The target was a MerR family transcriptional regulator from Rhodocyclales.

Target sequence: MTSLPTYGFDELCALVELPARTVRYYIQMGLVDRPDGLNRGAKYTTRHVEQLLSIVKWQGAGLSLERIRELLYGNVETVPPKRQVPGSIEVWSRLLVASGIELNVEAGASGLSPEELRTFFTKVLGAYQEAKNIKGEGSGDE

Starting minibinder sequence: HSSEGETELERSWRRLKNLFPDMYQDLAEEMRRSPSPDVLRRMERLARIYAKIAERFKEAFEAQ

Structure prediction before any mutation:
């Protein structure tokens, strides 16, 4: 039986790197679902992570919180995505970050040149190694 | 079509994983247009967040 990751409130904030006040505000405004449980027993799931990251994405695209609320919870028509017409050809680059972990980038949609993509992937790998070293309390023989 | 044989854990990971290319695309376009240390720092932040989330999902997949 598969279980989804769960988080406490402080873990959630640290995971998405948002201030606790900001996360509470989004929950209070109804942009992010309320957690399961009360107070110190509150548990957050990947759905909360998805909601928070979606808010960050849309704010970065210039959308107001009002528009973001409509996208998360309304029946409004969204801005059309890039055309995905049957018969179209897509080209994707795949970076293997670690066993079972990969990043896929659509070349046409990314706007990155091959050189820029290589630089980007190098930084992703570095960030992954840095994150592993934080968990590796035992003396950093990385 | 896609729901066949895909667990909820796999679906959750796929949905989360798919958010990051769009976010990186926006920053990459800004970097090309107006390179700055701030844009690079923001790209590194997203990579850090991705890595932490990926590690949590890796642990969940291993617990199966």
């Amino acid at each position: 039986m598969t279980s989804l990751p769960t988080y406490g409130f402080d873990e959630l904030c640290a995971l998405v790197e948002l201030p606790a006040r900001t996360v509470r505000y989004y929950i209070q405004m109804g942009l992010v679902d309320r957690p399961d449980g009360l107070n110190r027993g509150a548990k957050y799931t990947t759905r909360h992570v998805e909601q928070l990251l979606s808010i960050v994405k849309w704010q970065g695209a210039g959308l107001s919180l009002e528009r973001i609320r409509e996208l998360l919870y309304g029946n409004v028509e969204t801005v059309p995505p890039k055309r995905q017409v049957p018969g179209s050809i897509e080209v994707w680059s795949r970076l293997l970050v670690a066993s079972g972990i990969e990043l896929n980038v659509e070349a046409g949609a990314s706007g990155l040149s091959p050189e820029e993509l290589r630089t980007f992937f190098t930084k992703v790998l570095g960030a992954y190694q840095e994150a592993k070293n934080i968990k590796g309390e035992g003396s950093g023989d990385e | 079509h896609s729901s066949e044989g895909e667990t909820e854990l796999e679906r959750s990971w796929r949905r989360l994983k798919n958010l990051f290319p769009d976010m990186y695309q926006d920053l990459a376009e800004e970097m090309r247009r107006s390179p700055s240390p701030d844009v690079l720092r923001r790209m590194e932040r997203l990579a850090r967040i991705y890595a932490k989330i990926a590690e949590r999902f890796k642990e969940a997949f291993e617990a199966q």

All structures and binding effects described here were computed, and none was measured.

## Trial 1

Three binder replacements were made: arginine 15 to asparagine in the first helix, and arginine 45 to asparagine and arginine 48 to phenylalanine in the second. Arg15 had rested against target Glu50, while Arg45 and Arg48 formed salt bridges with target Glu17. Predicted binding was far weaker than for the parent, here the starting design. The variant could not be placed reliably, perhaps because it had lost positive charge facing both acidic sites.

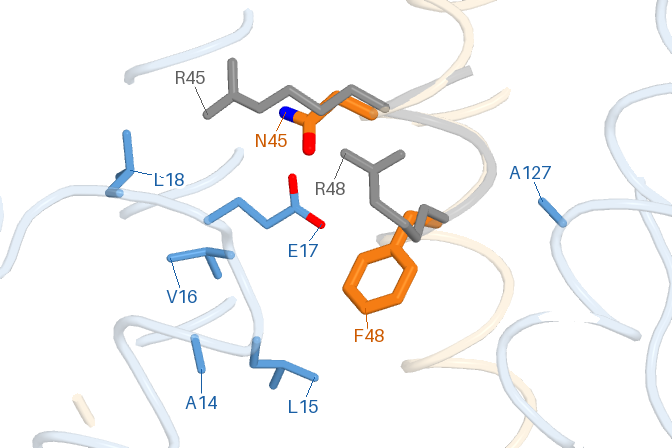
Arginine 45 to asparagine and arginine 48 to phenylalanine on the parent's pose near target Glu17, with old side chains gray, new ones orange and target residues blue. Each close-up shows one of several predicted models, with close polar atoms joined by dashes; the text counts only contacts that most of the models share.

## Trial 2

Leucine 16 to tyrosine and alanine 54 to methionine altered one position in each helix. Leu16 had touched target Val49 and Glu50, and Ala54 target Ile101. Predicted binding was essentially unchanged, and the parent was kept. In a shifted pose, Tyr16 met target Thr46 and hydrogen-bonded to Glu50, while Met54 found no lasting partner. Gains may have offset losses, which included binder Asp22's salt bridge to target Lys57.

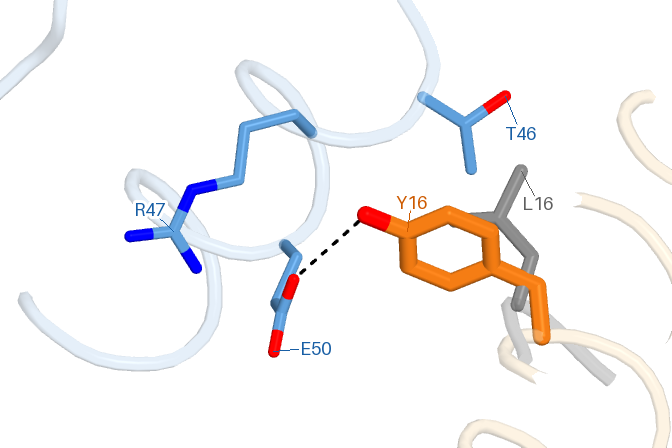
Leucine 16 to tyrosine beside target Thr46, Arg47 and Glu50.

## Trial 3

Glutamate 8 to aspartate, in the first helix, accompanied glutamine 64 to tyrosine at the binder's C-terminus. Glu8 had lain against target Leu4, and Gln64 had hydrogen-bonded to target Thr2. The pair weakened predicted binding. The pose moved, the shorter Asp8 scarcely reached Leu4, and Tyr64 touched Thr2 without the hydrogen bond. A looser hold on the target's N-terminal segment was a plausible cause.

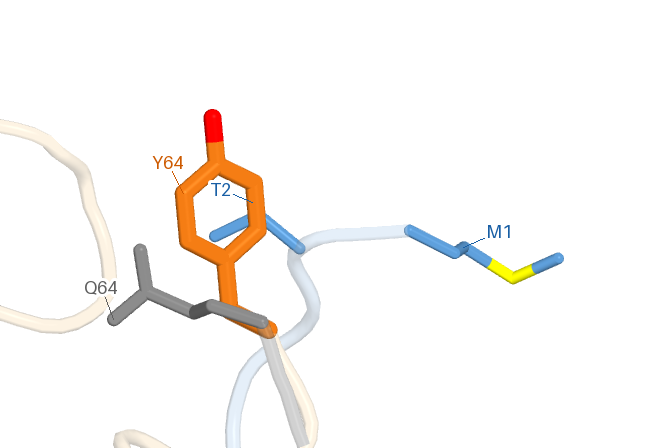
Glutamine 64 to tyrosine near target Met1 and Thr2.

## Trial 4

The replacements were serine 2 to proline in the N-terminal loop, proline 21 to glycine in the first helix, and glutamate 62 to alanine in the second. Only Pro21 had approached the target, grazing Asn104. Predicted binding was stronger, and this variant became the parent. None of the new residues made a persistent contact, but binder Leu19 reached target Leu53 and binder Arg56 reached target Pro5, while binder Lys52 lost its salt bridge. The benefit was probably indirect.

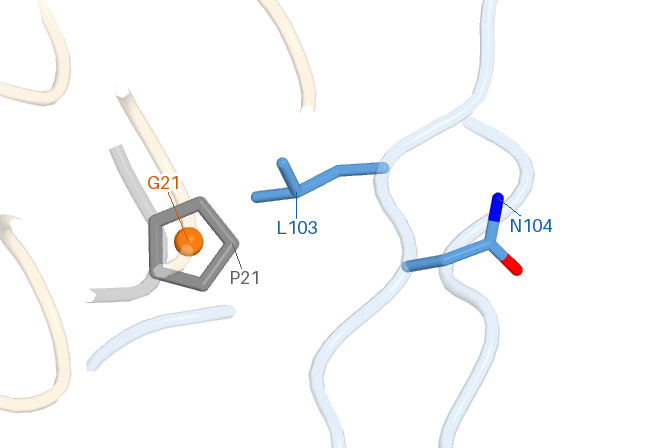
Proline 21 to glycine near target Leu103 and Asn104.

## Trial 5

In the second helix, methionine 43 to asparagine was combined with phenylalanine 57 to arginine. Met43 had contacted target Phe120, and Phe57 had lain against target Pro5 and Thr46. Predicted binding became much weaker, with no dependable pose. Both replacements put polar groups where nonpolar side chains had covered the target, which probably cost hydrophobic contact.

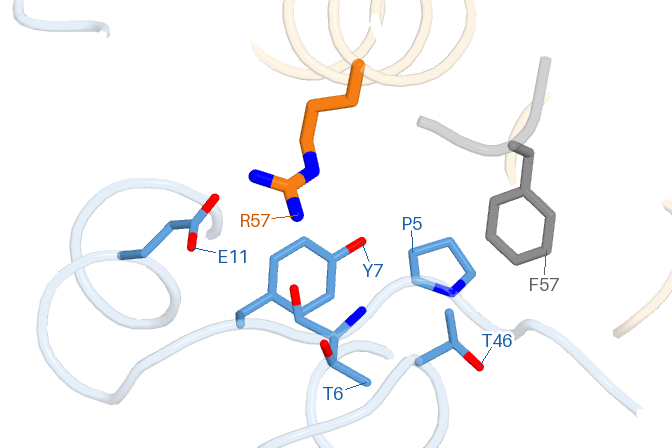
Phenylalanine 57 to arginine on the parent's pose, near target Pro5, Tyr7 and Thr46.

## Trial 6

Methionine 23 to serine, in the first helix, joined alanine 54 to tryptophan and phenylalanine 57 to asparagine in the second. On the target, Met23 had touched Leu53 and Lys57, Ala54 Ile101, and Phe57 Pro5 and Thr46. The result was weaker predicted binding. In the altered pose, Ser23 and Trp54 made only marginal contacts. Asn57 kept target Pro5 and hydrogen-bonded to Tyr7 but lost Thr46. The small polar residues apparently could not replace the nonpolar surface removed.

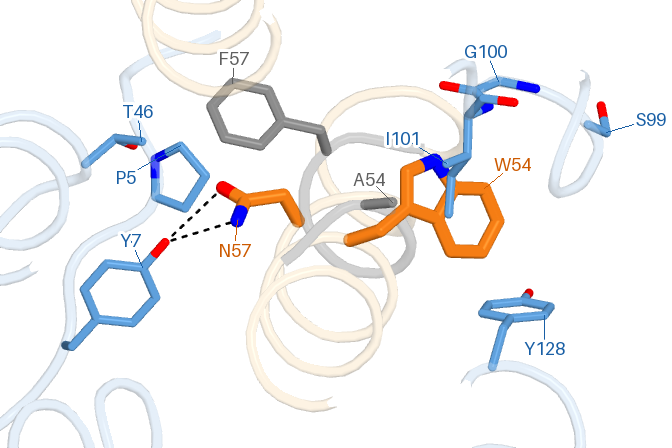
Phenylalanine 57 to asparagine and alanine 54 to tryptophan near target Pro5, Tyr7, Thr46 and Ile101.

## Trial 7

Phenylalanine 20 to leucine and tyrosine 24 to phenylalanine both lay in the first helix. Phe20 had met target Leu53, and Tyr24 a nonpolar group comprising target Val105, Leu112, Leu117 and Phe120. Predicted binding strengthened, and both replacements were carried forward. Leu20 preserved the contact with Leu53, whereas Phe24 had no stable partner. Binder Met23 gained target Val56, and binder Lys52 recovered its salt bridge to target Glu17, suggesting a better fit around the target's Leu53 helix and Glu17 loop.

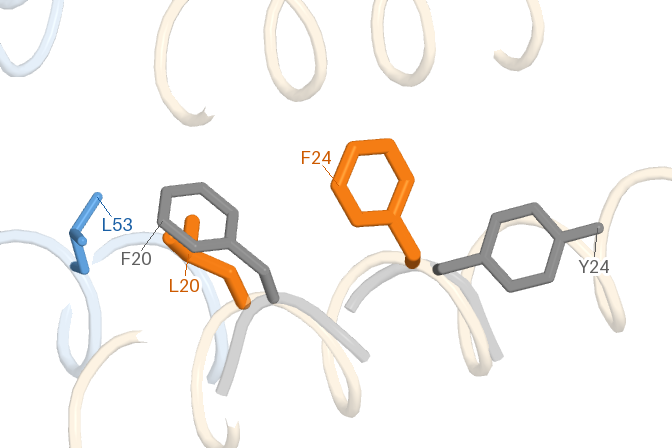
Tyrosine 24 to phenylalanine and phenylalanine 20 to leucine, with target Leu53.

## Trial 8

Methionine 23 to aspartate and isoleucine 49 to valine affected one helix each. Met23 had rested on target Val56 and Lys57, and Ile49 on target Val16 and Glu17. Binding was predicted to be weaker. Val49 retained both partners, but Asp23 kept only Lys57, without forming a salt bridge, and binder Arg45 lost its salt bridge to target Glu17. As with serine, a short polar residue at position 23 seemed a poor substitute, although it was never tested alone.

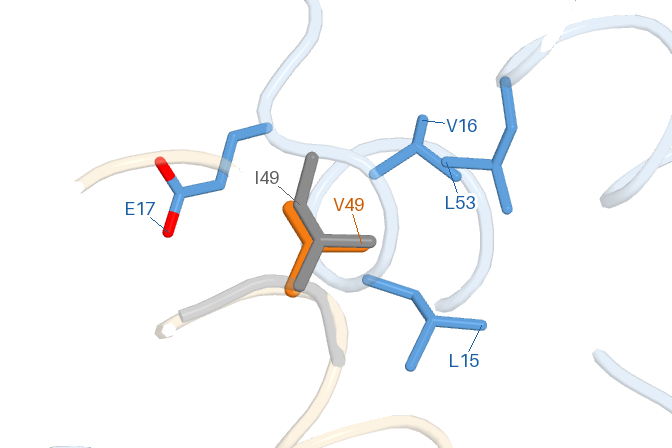
Isoleucine 49 to valine among target Leu15, Val16, Glu17 and Leu53.

## Trial 9

This trial combined leucine 16 to histidine, in the first helix, with arginine 45 to methionine and lysine 52 to leucine in the second. Leu16 had touched target Thr46 and Glu50. Arg45 and Lys52 had paired with target Glu17 and hydrogen-bonded to the backbone of Glu17 and Ala14, respectively. Far weaker binding was predicted, and no trustworthy pose emerged. Methionine and leucine could supply neither the charge nor the hydrogen bonds, a likely reason for the loss.

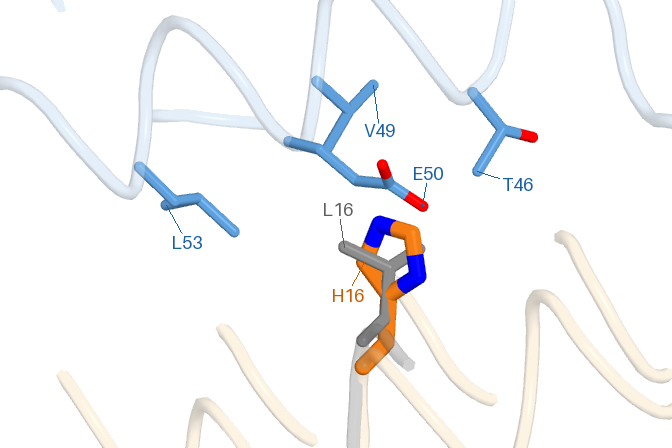
Leucine 16 to histidine on the parent's pose, near target Thr46, Val49, Glu50 and Leu53.

## Trial 10

Leucine 16 to tyrosine returned, with arginine 33 to tyrosine, also in the first helix, and the terminal glutamine 64 to serine. Leu16 had contacted target Thr46 and Glu50, Arg33 had no regular partner, and Gln64 had brushed target Met1. Predicted binding weakened sharply. The pose shifted, with Tyr16 hydrogen-bonding to the target backbone and lying against Thr46, Val49, Glu50 and Leu53. Tyr33 remained unengaged, and Ser64 grazed target Thr2. These contacts did not explain the loss, especially since Tyr16 had been tolerated in trial 2.

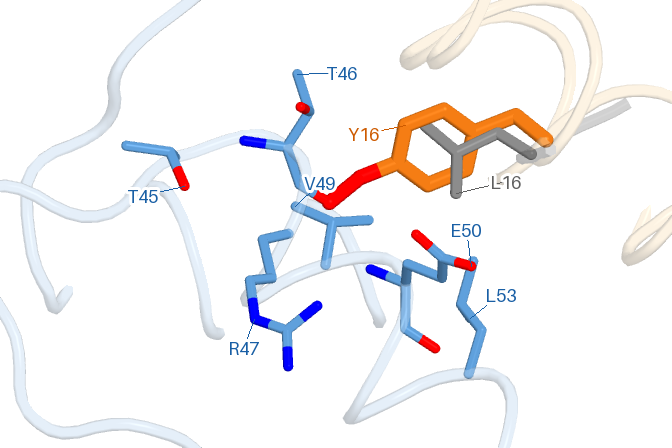
Leucine 16 to tyrosine beside target Thr46, Val49, Glu50 and Leu53.

## Trial 11

Phenylalanine 24 to tyrosine restored the original first-helix residue, alongside isoleucine 53 to alanine in the second helix. Phe24 had lacked a steady partner, while Ile53 had pressed against target Leu15. The variant had stronger predicted binding and replaced the parent. Tyr24 also lacked a partner, and Ala53 only skimmed Leu15, but binder Arg56 gained a hydrogen bond to the backbone of target Thr6. The smaller residue may have let the helix settle more favorably, even as some contacts elsewhere lapsed.

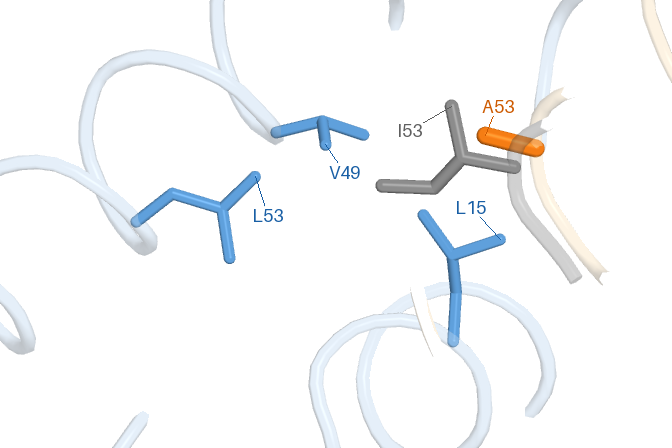
Isoleucine 53 to alanine near target Leu15, Val49 and Leu53.

## Trial 12

Leucine 19 to isoleucine, in the first helix, came with lysine 52 to glutamate and arginine 56 to methionine in the second. Leu19 had touched target Glu50 and Leu53. Lys52 and Arg56 had formed salt bridges with target Glu17 and Glu11, respectively, as well as backbone hydrogen bonds. Predicted binding was much weaker, and the binder's position became uncertain. Removing those bridges and placing a negative charge near target Glu17 probably both contributed.

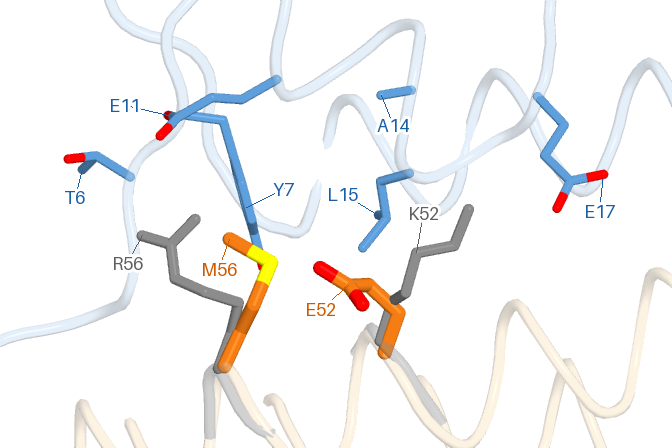
Arginine 56 to methionine and lysine 52 to glutamate on the parent's pose, near target Tyr7, Glu11 and Glu17.

## Trial 13

Arginine 15 to lysine and leucine 16 to lysine, neighbors in the first helix, accompanied lysine 52 to tyrosine in the second. Arg15 had paired with target Glu50, Leu16 had touched target Thr46 and Val49, and Lys52 had engaged target Ala14, Leu15 and Glu17. A large drop in predicted binding followed, leaving no credible pose. Lys15 conserved the charge, so the likelier causes were a charge introduced against target Val49 and one withdrawn from target Glu17.

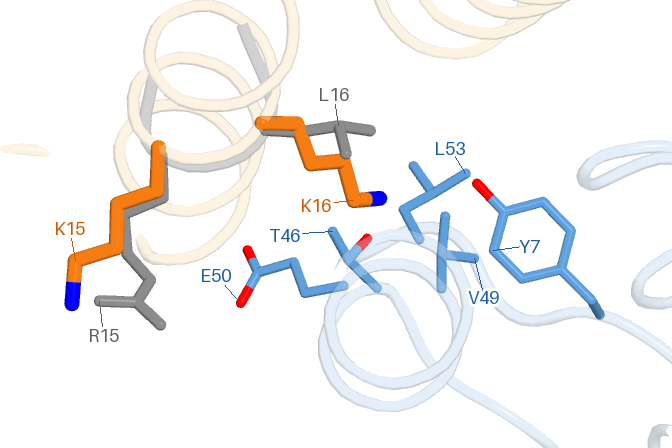
Leucine 16 to lysine and arginine 15 to lysine on the parent's pose, near target Thr46, Val49 and Glu50.

## Trial 14

Aspartate 26 to phenylalanine and arginine 56 to glutamine changed one residue in each helix. Asp26 had only brushed target Lys57, whereas Arg56 had engaged target Tyr7, Glu11 and the Thr6 backbone. Predicted binding was weaker. In a displaced pose, Phe26 touched target Ala61 and Gln56 hydrogen-bonded to target Tyr7. The neutral glutamine lost both the Glu11 salt bridge and the backbone bond, which may have outweighed these gains.

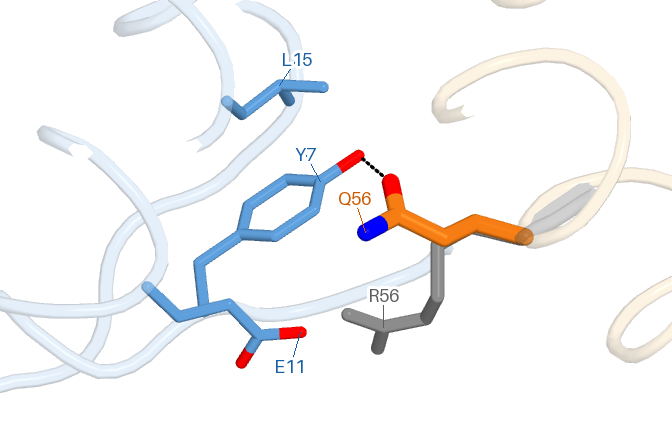
Arginine 56 to glutamine near target Tyr7, Glu11 and Leu15.

## Trial 15

Glycine 21 to lysine, in the first helix, was tested with leucine 40 to isoleucine and alanine 53 to isoleucine in the second. Only Ala53 had reached the target, lightly touching Leu15. These replacements gave weaker predicted binding. The pose shifted and Ile53 regained fuller contact with Leu15, while Lys21 and Ile40 made no lasting contact. Together with trial 11, this suggested a preference for a small residue at position 53, though neither trial isolated it.

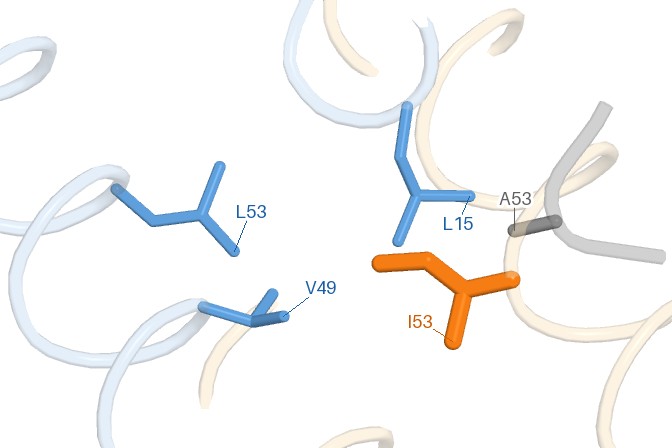
Alanine 53 to isoleucine near target Leu15, Val49 and Leu53.

## Trial 16

Lysine 17 to threonine and arginine 32 to alanine, in the first helix, were combined with aspartate 38 to glutamate in the second. None of the old residues had a consistent target contact in the parent. Predicted binding was stronger, making this the new parent. The new residues were equally unengaged, but the pose changed: binder Arg15 paired with target Glu77 and touched Val79, and binder Asp22 met target Pro80. Recruiting this target loop probably helped, although how the replacements brought it about was unclear.

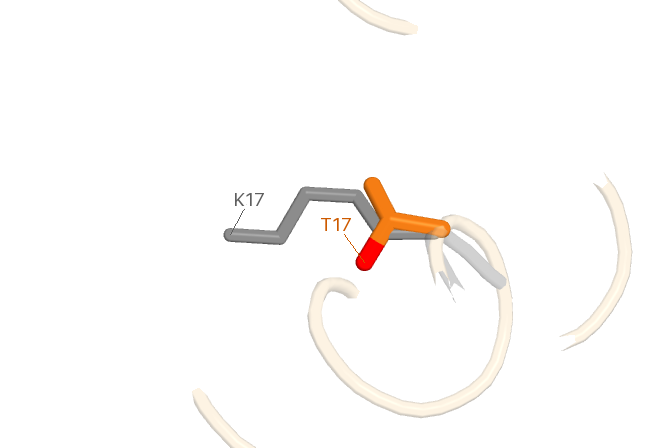
Lysine 17 to threonine, with no target residue near enough to be drawn.

## Trial 17

Leucine 9 to arginine and aspartate 26 to phenylalanine, in the first helix, joined tyrosine 50 to phenylalanine in the second. Leu9 had lain against target Ser3 and Leu4, Asp26 had paired with target Arg83, and Tyr50 had no stable partner. Binding was predicted to be far weaker. In the shifted pose, Arg9 kept only Leu4, Phe26 touched target Ala61, and Phe50 stayed free. The Arg83 bridge and binder Arg15's bridge to target Glu77 both disappeared, suggesting that the hold on that loop had loosened.

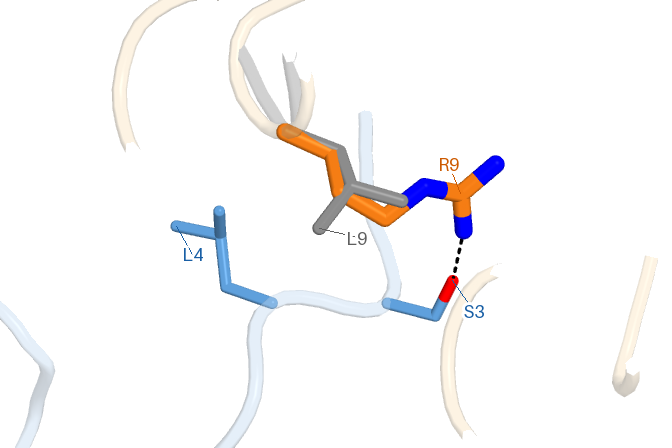
Leucine 9 to arginine beside target Ser3 and Leu4.

## Trial 18

Tyrosine 24 to arginine, in the first helix, accompanied alanine 47 to glycine and isoleucine 49 to tyrosine in the second. Tyr24 had touched target Val91, Ala47 had no steady contact, and Ile49 had nestled among target Leu15, Val16 and Leu53. Predicted binding was markedly weaker. Arg24 and Gly47 were unengaged, while Tyr49 hydrogen-bonded to the Val16 backbone but left Leu15. The pose moved, separating binder Leu20 from target Leu53 and binder Arg15 from target Glu77. The bulky ring may have displaced the binder, and glycine may have destabilized its helix.

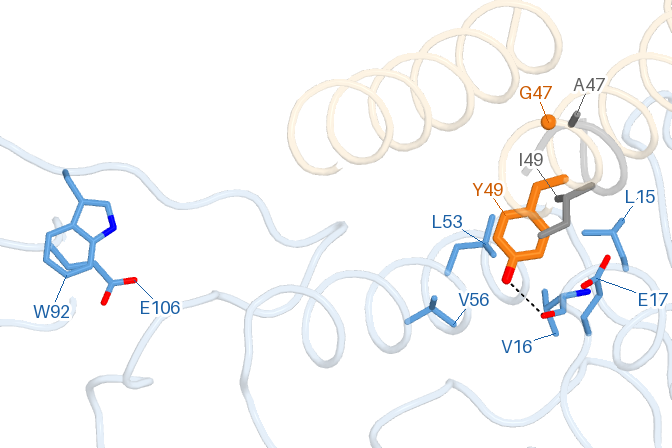
Isoleucine 49 to tyrosine and alanine 47 to glycine near target Leu15, Val16, Glu17 and Leu53.

## Trial 19

Leucine 9 to lysine, in the first helix, was combined with tyrosine 50 to isoleucine and alanine 53 to glutamate in the second. Leu9 had contacted target Ser3 and Leu4, Tyr50 had no regular partner, and Ala53 had grazed target Leu15. Predicted binding was far weaker, and the complex could not be modelled with confidence. Charges placed against target Leu4 and Leu15 were plausibly unfavorable.

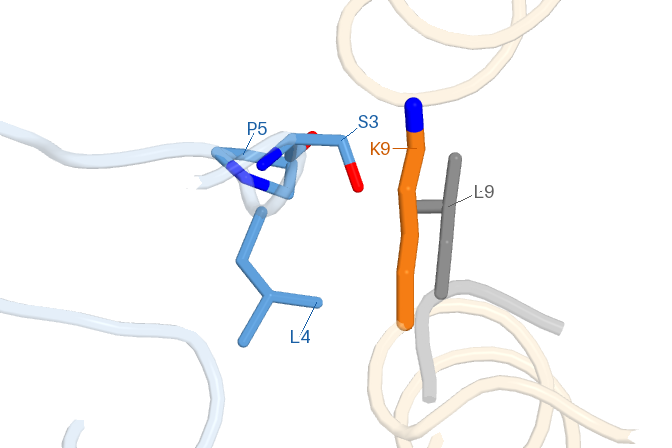
Leucine 9 to lysine on the parent's pose, beside target Ser3, Leu4 and Pro5.

## The resulting design

The best design came from trial 16, with a confidently modelled interface and far stronger predicted binding than the start. It carried Pro2, Thr17, Leu20, Gly21, Ala32, Glu38, Ala53 and Ala62.

Final sequence: HPSEGETELERSWRRLTNLLGDMYQDLAEEMARSPSPEVLRRMERLARIYAKAAERFKEAFAAQ

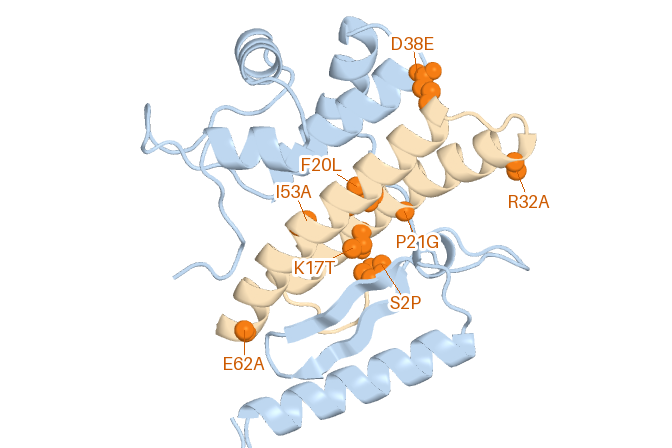
The final complex, with the target pale blue, the binder pale orange and side chains differing from the start as orange spheres.

Because replacements were always grouped, individual preferences remained inferences. The predictions favored long, positive binder side chains facing the target's glutamates: Arg56 at Glu11, Arg48 and Lys52 at Glu17, and Arg15 at Glu50 and Glu77. Binder Arg45, Lys52 and Arg56 also donated hydrogen bonds to the target backbone. Opposite the target's Lys57 and Arg83, the best model placed acidic binder residues, Asp22, Asp26 and Glu29.

Nonpolar side chains were favored for the rest of the interface. Binder Leu19, Leu20, Met23 and Ile49 gathered around target Leu53, while binder Leu9, Leu16 and Phe57 covered target Leu4, Thr46 and Pro5. A small residue at binder position 53 appeared to suit target Leu15. The predictions argued against neutralizing or reversing the binder's positive charges, putting short polar or charged residues at its nonpolar contacts, and adding bulk at positions 49 and 53.